# Tuning a nanobody against a Helicobacter DUF1018 protein

The site on this Helicobacter DUF1018 domain-containing protein mixes oily and aromatic side chains with acids and lysines, spread over helices and loops. A binder must cover the nonpolar surface without stranding polar groups that give up their water.

Target: MQKLTPIQELERKRLIAGIHIKKEELGMAEIQYRDLLWARYKVESSKELNLKDLRDFANYLGFFPKKAIQKPNEVGGATDAQIQTILKAYKVVAEDKSELGLRKFIKRIVGRLPLYLESLSLIEAQKVIIGLKKWQENKKD

Starting nanobody (VHH): QVQLVESGGGLVQPGRSLRLSCAASGYKLSFYTTAWYRQAPGKQRELVASIDPFGTINYADSVKGRFTISRDNGKNTVYLQMNSLKPEDTAVYYCNVPSFNYWGQGTQVTVSS

Modelled complex:
């Protein structure tokens, strides 16, 4: 064991506590938790980890999703062809040719920012296409 | 259900190549930006490469000329071709979709003699 400063000892205690809280949030069974520690660090308890490995383990556990991402407000109905048209037209007309720029434009036209482009309705996608055509026409003049 | 699955990691000697895959389900990968990040032990996660819906590609300076990001829309998969691997490339590699703030579980790449 390396000697730790008082600040490092406090960090160590906070990391161990945070790891146990995250274990509970993930619903991880004790045997799964122990197997993970053994596989990654060859230890049976987080208390056996040095400070470097505690930081690594806390960061690693932060990437486990608690549950699958849900599609809220799923409306749908926009075709892949409509979405491809939107992408193509936006690339031609926009100054800011980024996904963020596209999503800001969609929000302005449709009044909402769907998490997935596939969640746009047929009507909403058509409004966006019309908006892009109008933008292109105005830009020419 | 939206899922991202990274694969293709492993242990390789310096100078060799690996190809990582990020397979998506539940959404059209080509409609969004997909990025590869990596994190070595004790270091902050860093951007490696990204590809957006418009075909714009970005690389970290440390991997330019060695790594290539690509997308196969038919397989709904983004790839990271990693050539001329160095010990400094040792890390867990993650794919991420910034619009969803969703991360895969990661795939370990170890470059060691």
């Amino acid at each position: 064991m390396q000697k730790l400063t008082p600040i490092q000892e406090l960090e160590r205690k906070r990391l161990i506590a945070g790891i146990h809280i995250k274990k509970e949030e993930l619903g991880m069974a004790e045997i799964q938790y122990r197997d993970l520690l053994w596989a990654r660090y060859k230890v049976e308890s987080s208390k056996e980890l040095n400070l470097k490995d505690l930081r690594d383990f806390a960061n690693y556990l932060g990437f486990f999703p608690k549950k699958a991402i849900q599609k809220p407000n799923e409306v749908g109905g926009a075709t892949d062809a409509q979405i491809q048209t939107i992408l193509k037209a936006y690339k031609v007309v926009a100054e800011d040719k980024s996904e963020l720029g596209l999503r800001k434009f969609i929000k302005r036209i449709v009044g909402r920012l769907p998490l997935y482009l596939e969640s746009l309705s047929l009507i909403e996608a058509q409004k966006v296409i019309i908006g892009l055509k109008k933008w292109q026409e105005n830009k020419k003049d | 259900q939206v899922q991202l699955v990274e694969s293709g990691g492993g242990l390789v000697q310096p100078g060799r190549s690996l190809r990582l895959s990020c397979a998506a389900s539940g959404y059209k990968l080509s409609f969004y930006t997909t990025a590869w990040y990596r994190q070595a032990p004790g270091k902050q996660r860093e951007l490696v490469a990204s590809i957006d819906p418009f075909g714009t590609i970005n690389y970290a300076d440390s991997v330019k000329g060695r790594f290539t990001i690509s997308r196969d829309n038919g397989k709904n998969t983004v790839y990271l071709q990693m050539n001329s691997l160095k010990p400094e490339d040792t890390a867990v590699y993650y794919c991420n979709v910034p619009s969803f703030n969703y991360w895969g579980q990661g795939t370990q790449v170890t470059v060691s003699s």

Every structure here, and every gain, loss or tie, is a computed estimate rather than a measurement. Numbering runs sequentially along each chain, not by an antibody scheme. Changes are always in the binder, and each design is compared with the working design, the best so far.

## Design 1: D52G+F100I

In CDR2, D52 grazes target K97; in CDR3, F100 packs on target L115 and Y116. How does D52G+F100I change affinity for the target?

Result: It is predicted to lower it. No reliable pose emerges, and either change could be responsible. The starting sequence remains the working design.

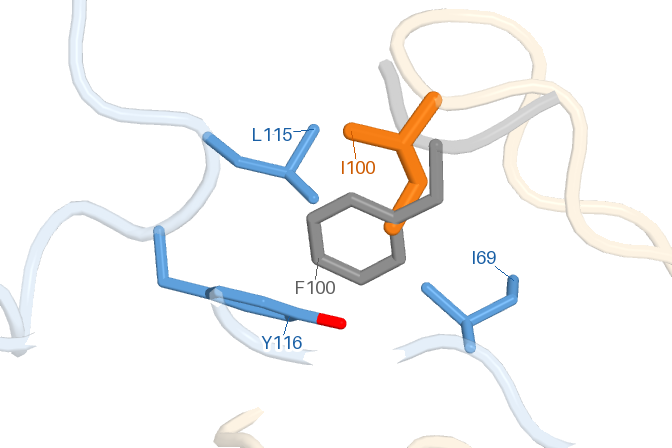
F100I over the earlier pose near target I69, L115 and Y116, with the old side chain gray, the new one orange and target residues blue. These views use one predicted model apiece and draw its polar contacts as dashes; a bond that most other predictions lack is treated as absent in the text.

## Design 2: F31D+F100L

F31, in CDR1, lies against target D80, I83, Q84, L87 and E118, while F100 covers target L115 and Y116. Does F31D+F100L damage binding?

Result: It does; predicted binding suffers, and the pair is dropped. The binder cannot be placed with confidence. An aspartate near two target acids may be repelled, though the leucine could also contribute.

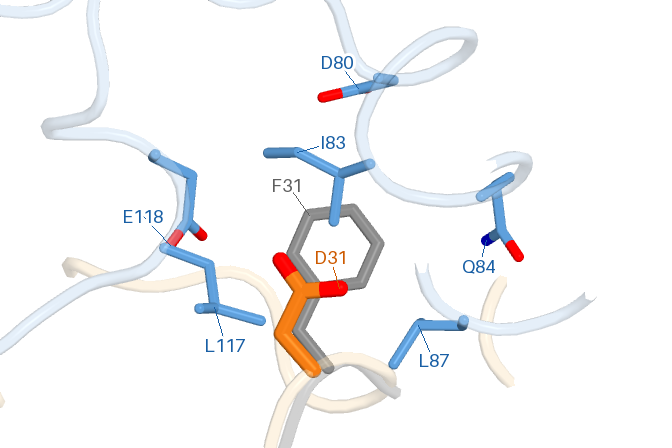
F31D over the earlier pose, with target D80, I83, L87 and E118.

## Design 3: F54G

F54, in CDR2, nestles among target L87, Y90, K91, K97, S98 and L102, and its backbone hydrogen-bonds to K91. After F54G, how well does the nanobody bind?

Result: Less well than before, by prediction, so F54 stays. The pose becomes uncertain. Glycine presumably leaves empty the largely nonpolar pocket that the ring filled.

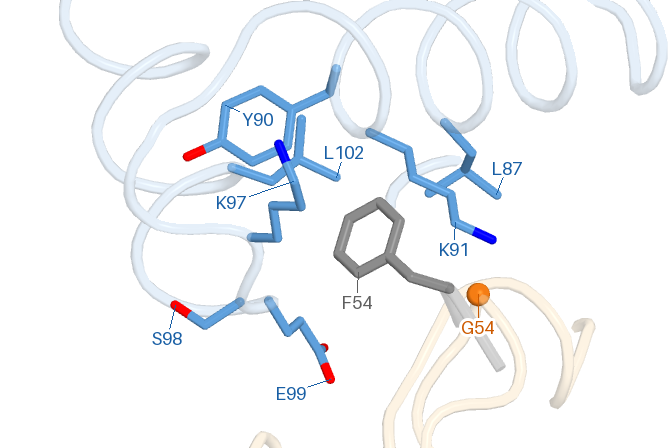
F54G over the earlier pose, among target L87, Y90, K91 and L102.

## Design 4: P53D

P53, also in CDR2, rests on target L87 and E99. What does P53D do to the bound state?

Result: The modelled bound state is destabilised, and P53 is kept. With no dependable pose, the cause is a guess: a carboxylate may fit poorly between a leucine and a glutamate, or the loop may need proline's rigidity.

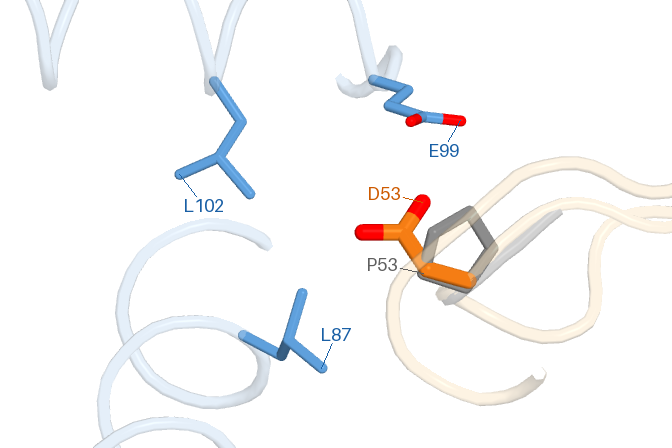
P53D over the earlier pose, beside target L87, E99 and L102.

## Design 5: D52A

D52 makes only glancing contact with target K97. Is complex formation favoured or disfavoured by D52A?

Result: Disfavoured, in the prediction, so D52 stays. No convincing pose is found, which so slight a contact does not explain. The aspartate may shape CDR2 or attract the lysine from a distance.

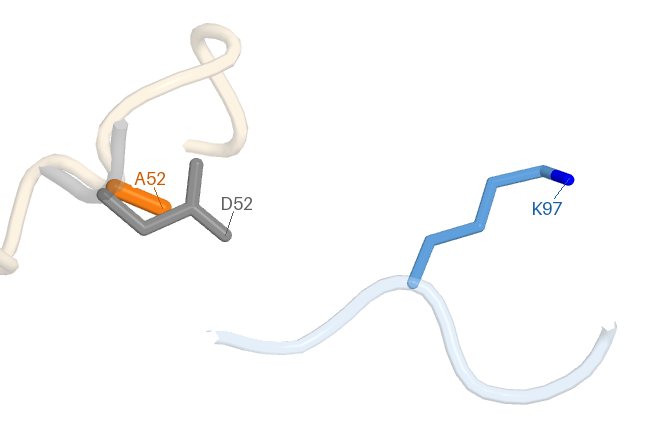
D52A over the earlier pose, near target K97.

## Design 6: S30R+D52S

S30, in CDR1, brushes target Q84 and L87, as D52 brushes target K97. Would you regret ordering S30R+D52S?

Result: Probably; predicted binding gets worse, and neither change is kept. The placement is again unresolved. Every replacement of D52 so far accompanies a loss, so the arginine need not be at fault.

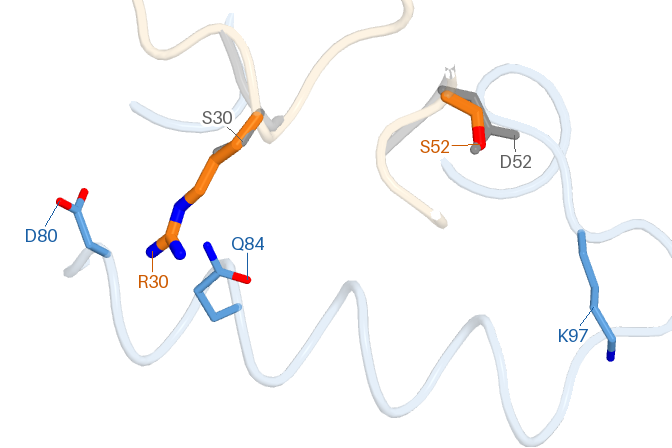
S30R+D52S over the earlier pose, with target D80, Q84 and K97.

## Design 7: F31P+F54W

F31 covers the target patch around I83 and L87, and F54 sits between target L87, Y90 and L102. How does F31P+F54W change affinity?

Result: Predicted affinity falls, and the pair is discarded. There is no trustworthy pose to inspect. Proline could distort CDR1, tryptophan could overfill the pocket, or both.

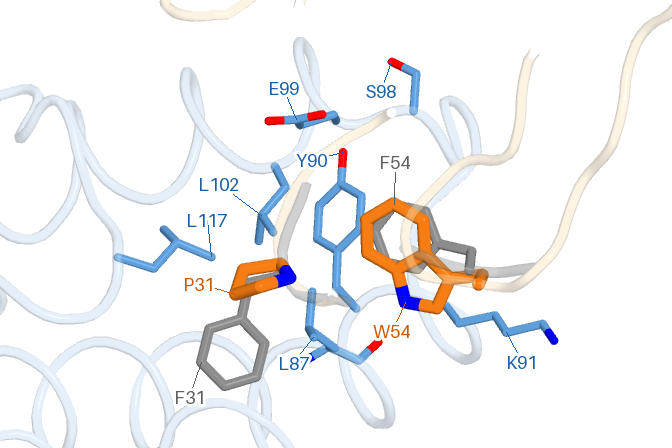
F31P+F54W over the earlier pose, with target L87, Y90, L102 and L117.

## Design 8: F31Y+S99T

F31 touches target D80, I83, Q84, L87 and E118, and S99, in CDR3, hydrogen-bonds to target E99. Does F31Y+S99T damage binding?

Result: It doesn't; predicted binding improves, and this becomes the working design. The pose shifts. Y31 hydrogen-bonds to target D80 and packs on I83, L117 and E118, while binder T99 keeps the bond to target E99. Tyrosine plausibly suits this mixed patch by offering both a ring and a hydroxyl, but the pair shares the credit.

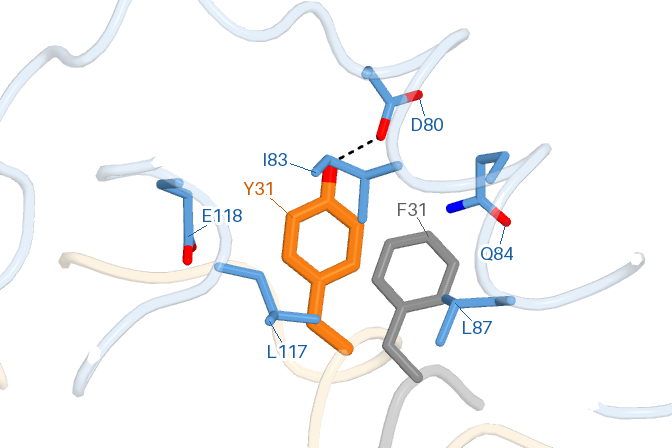
F31Y among target D80, I83, L117 and E118.

## Design 9: Y32R+Y102F

Y32, in CDR1, packs on target E99, Y116 and E118, and hydrogen-bonds to E118 and the L117 backbone. Binder Y102, in CDR3, touches target I69. After Y32R+Y102F, how well does the nanobody bind?

Result: Far less well, by prediction; design 8 stands. No pose is credible. Nearby acids might seem to invite arginine, but it may be unable to reproduce tyrosine's fit. The effect of Y102F cannot be separated.

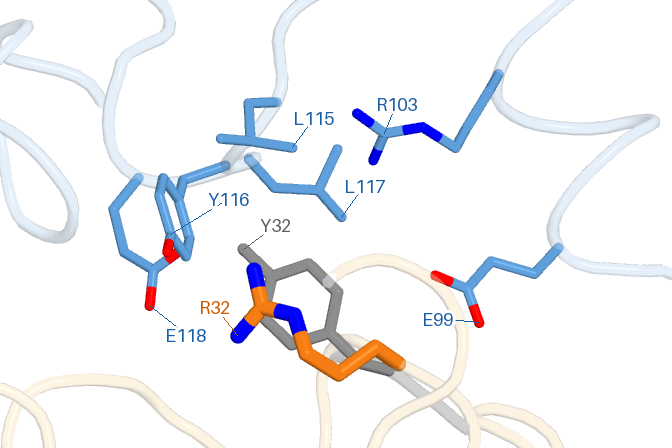
Y32R over the earlier pose, with target E99, Y116, L117 and E118.

## Design 10: Y27F

Y27, in CDR1, leans on target Y116. What does Y27F do to the bound state?

Result: The modelled bound state is stabilised, giving a new working design. F27 still packs on target Y116, the pose shifts, and binder S30 gains a hydrogen bond to target Q84. The lost hydroxyl had no evident target partner, so removing it may let the loop settle more closely.

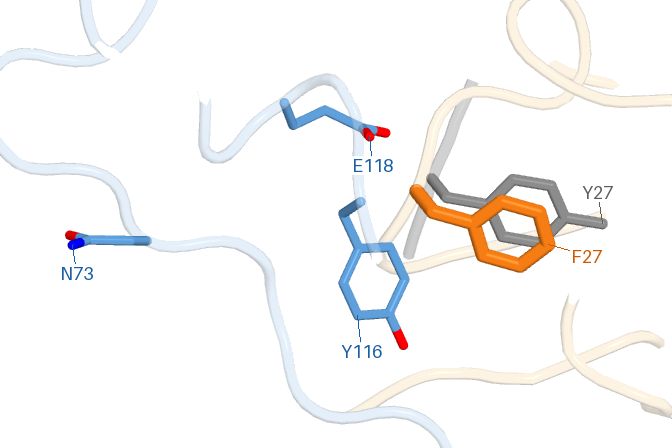
Y27F with target N73, Y116 and E118.

## Design 11: Y31N+Y32D

Y31 hydrogen-bonds to target D80 and covers I83; Y32 bonds to target E118 and the L117 backbone. Is complex formation favoured or disfavoured by Y31N+Y32D?

Result: Strongly disfavoured in the prediction; both tyrosines stay. The binder finds no clear placement. Short polar side chains probably cannot replace the rings' packing, and aspartate adds negative charge near target E99 and E118.

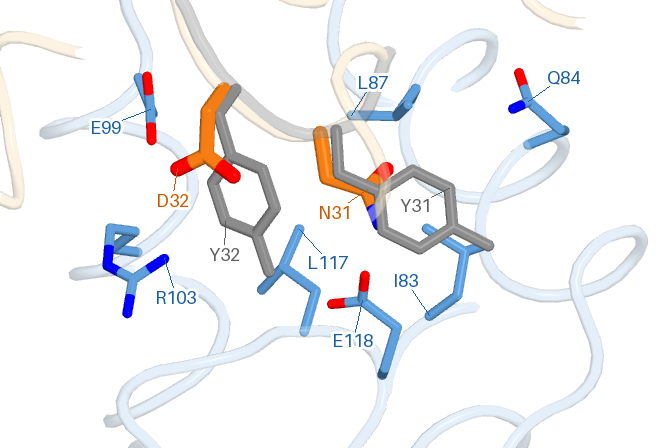
Y31N+Y32D over the earlier pose, with target I83, E99, L117 and E118.

## Design 12: T99S

Binder T99 hydrogen-bonds to target E99. Would you regret ordering T99S?

Result: Not really; predicted binding is about the same, and the working design keeps threonine. Serine makes the same bond, and binder framework residue P41 picks up contact with target L26. Either hydroxyl seems to serve, suggesting that F31Y supplied the gain in design 8.

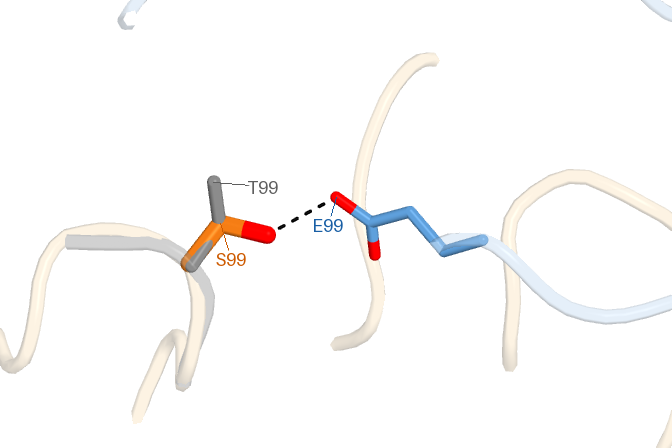
T99S beside target E99, with the earlier binder laid onto the new pose.

## Design 13: F100I+N101D

F100 packs on target I69, L115 and Y116, while its CDR3 neighbour N101 has no steady target contact. How does F100I+N101D change affinity?

Result: It is predicted to raise it, and both changes enter the working design. I100 keeps target L115 and Y116, and D101 skims target A68. Binder T99 gains packing on target R103, while Y32 loses its contact with target E99. A compact side chain may seat CDR3 better, or the aspartate may suit the lysine-rich target loop, but neither change is tested alone. The loss in design 1, which also had F100I, may therefore stem from D52G.

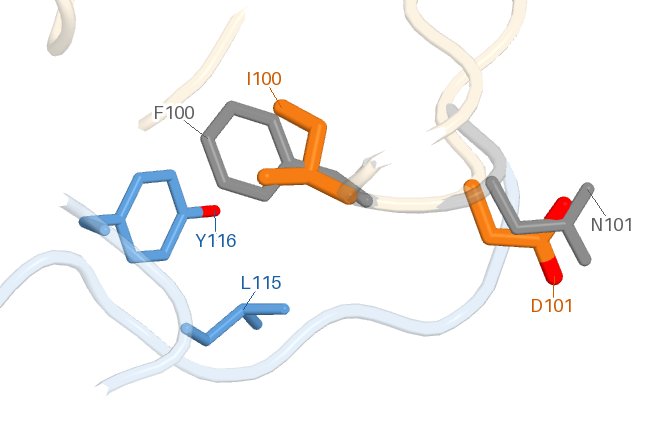
F100I+N101D near target L115 and Y116, with the earlier binder laid onto the new pose.

## Design 14: P53L+F54Y

P53 rests on target L87 and E99, and F54 fills the adjoining pocket. Does P53L+F54Y damage binding?

Result: It does; predicted binding suffers, and design 13 stands. L53 keeps proline's partners. Y54 hydrogen-bonds to the target K97 backbone but loses Y90, S98, L102 and the bond to K91. Binder K28 gains a salt bridge to target D80, while S30 loses its bond to target Q84. The hydroxyl may draw the ring out of its pocket, though leucine could also disturb the loop.

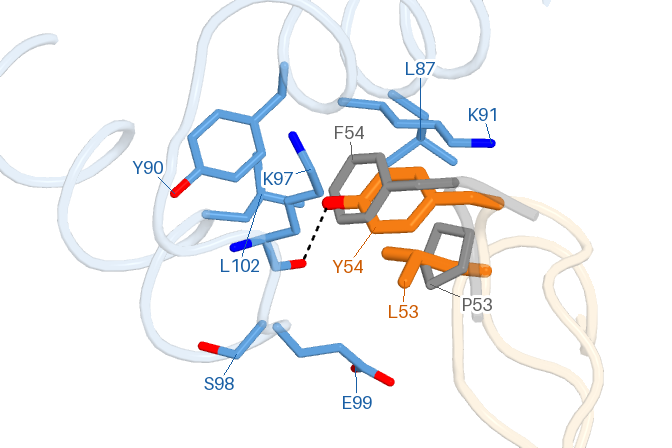
P53L+F54Y among target L87, Y90, K91, K97 and L102.

## Design 15: P53L+T56D

P53 touches target L87 and E99; T56, also in CDR2, makes no lasting target contact. After P53L+T56D, how well does the nanobody bind?

Result: Less well than before, by prediction, so the pair is dropped. L53 retains both contacts, and D56 and K28 form salt bridges to target K91 and D80, respectively. However, the pose shifts, separating binder S30 from target Q84 and binder Q39 from target F64. Exposed salt bridges often contribute little, and P53L, shared with design 14, is a plausible culprit.

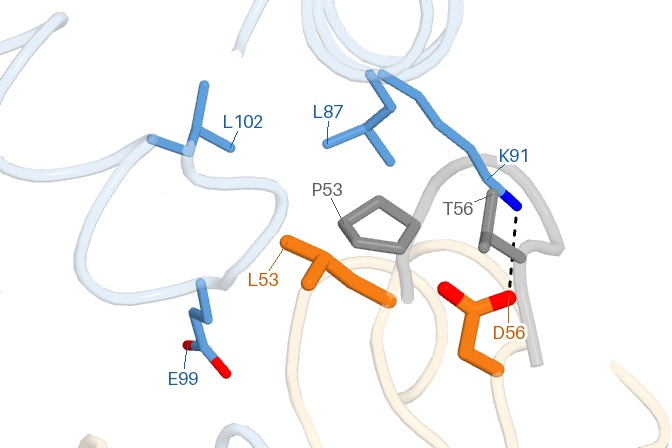
P53L+T56D with target L87, K91, E99 and L102.

## Design 16: K28N+Y32V

In CDR1, the K28 backbone hydrogen-bonds to target E118. Y32 packs on target Y116 and E118, bonding to E118 and the L117 backbone. What does K28N+Y32V do to the bound state?

Result: The modelled bound state is greatly destabilised, and neither change is kept. N28 preserves the backbone bond, but V32 only grazes target E99 and R103. The pose shifts, and binder S30 and Q39 again lose their partners. Valine lacks tyrosine's reach and hydroxyl, making it the likelier cause.

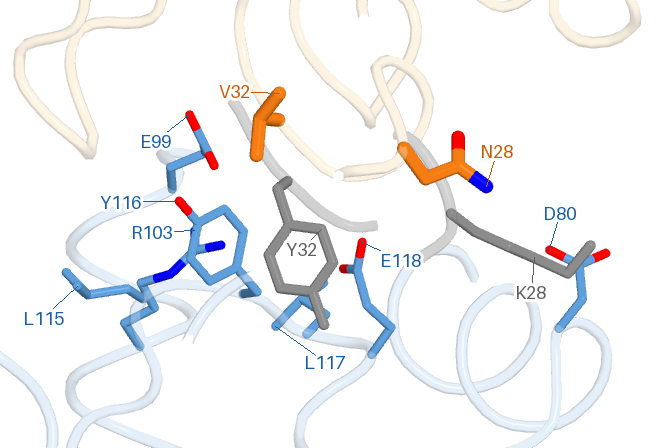
K28N+Y32V with target D80, E99, R103, Y116 and E118.

## What this target wants

The best overall is design 13, carrying Y27F+F31Y+S99T+F100I+N101D. It is predicted to bind far better than the start, with moderate confidence in the interface.

Final sequence: QVQLVESGGGLVQPGRSLRLSCAASGFKLSYYTTAWYRQAPGKQRELVASIDPFGTINYADSVKGRFTISRDNGKNTVYLQMNSLKPEDTAVYYCNVPTIDYWGQGTQVTVSS

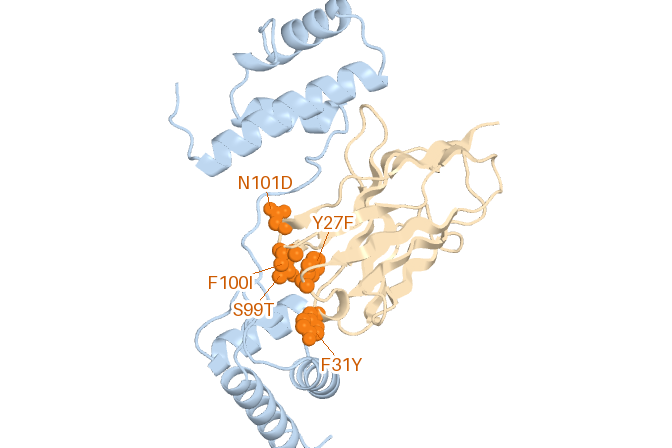
The final complex, with the target pale blue, the binder pale orange and changed side chains as orange spheres.

The predictions favour an aromatic CDR1: phenylalanine at 27 against target Y116, tyrosine at 31 reaching target D80, and tyrosine at 32 bonding to target L117 and E118. Every design replacing Y32 fares far worse, although each carries a second change.

In CDR2 they favour D52, P53 and a phenylalanine at 54 to fill the pocket lined by target L87, Y90 and L102. In CDR3 they favour a small hydroxyl side chain at 99 for target E99, and I100, paired with D101, against target L115 and Y116. Binder T33 also bonds to target E99, and framework residues Q39, R45 and Y94 pack on target F64, though none of these is varied.

The predictions argue against shrinking the rings at 31, 32 and 54, putting acids beside the target's acids, trading packing for exposed salt bridges, or treating D52 as expendable because it touches so little.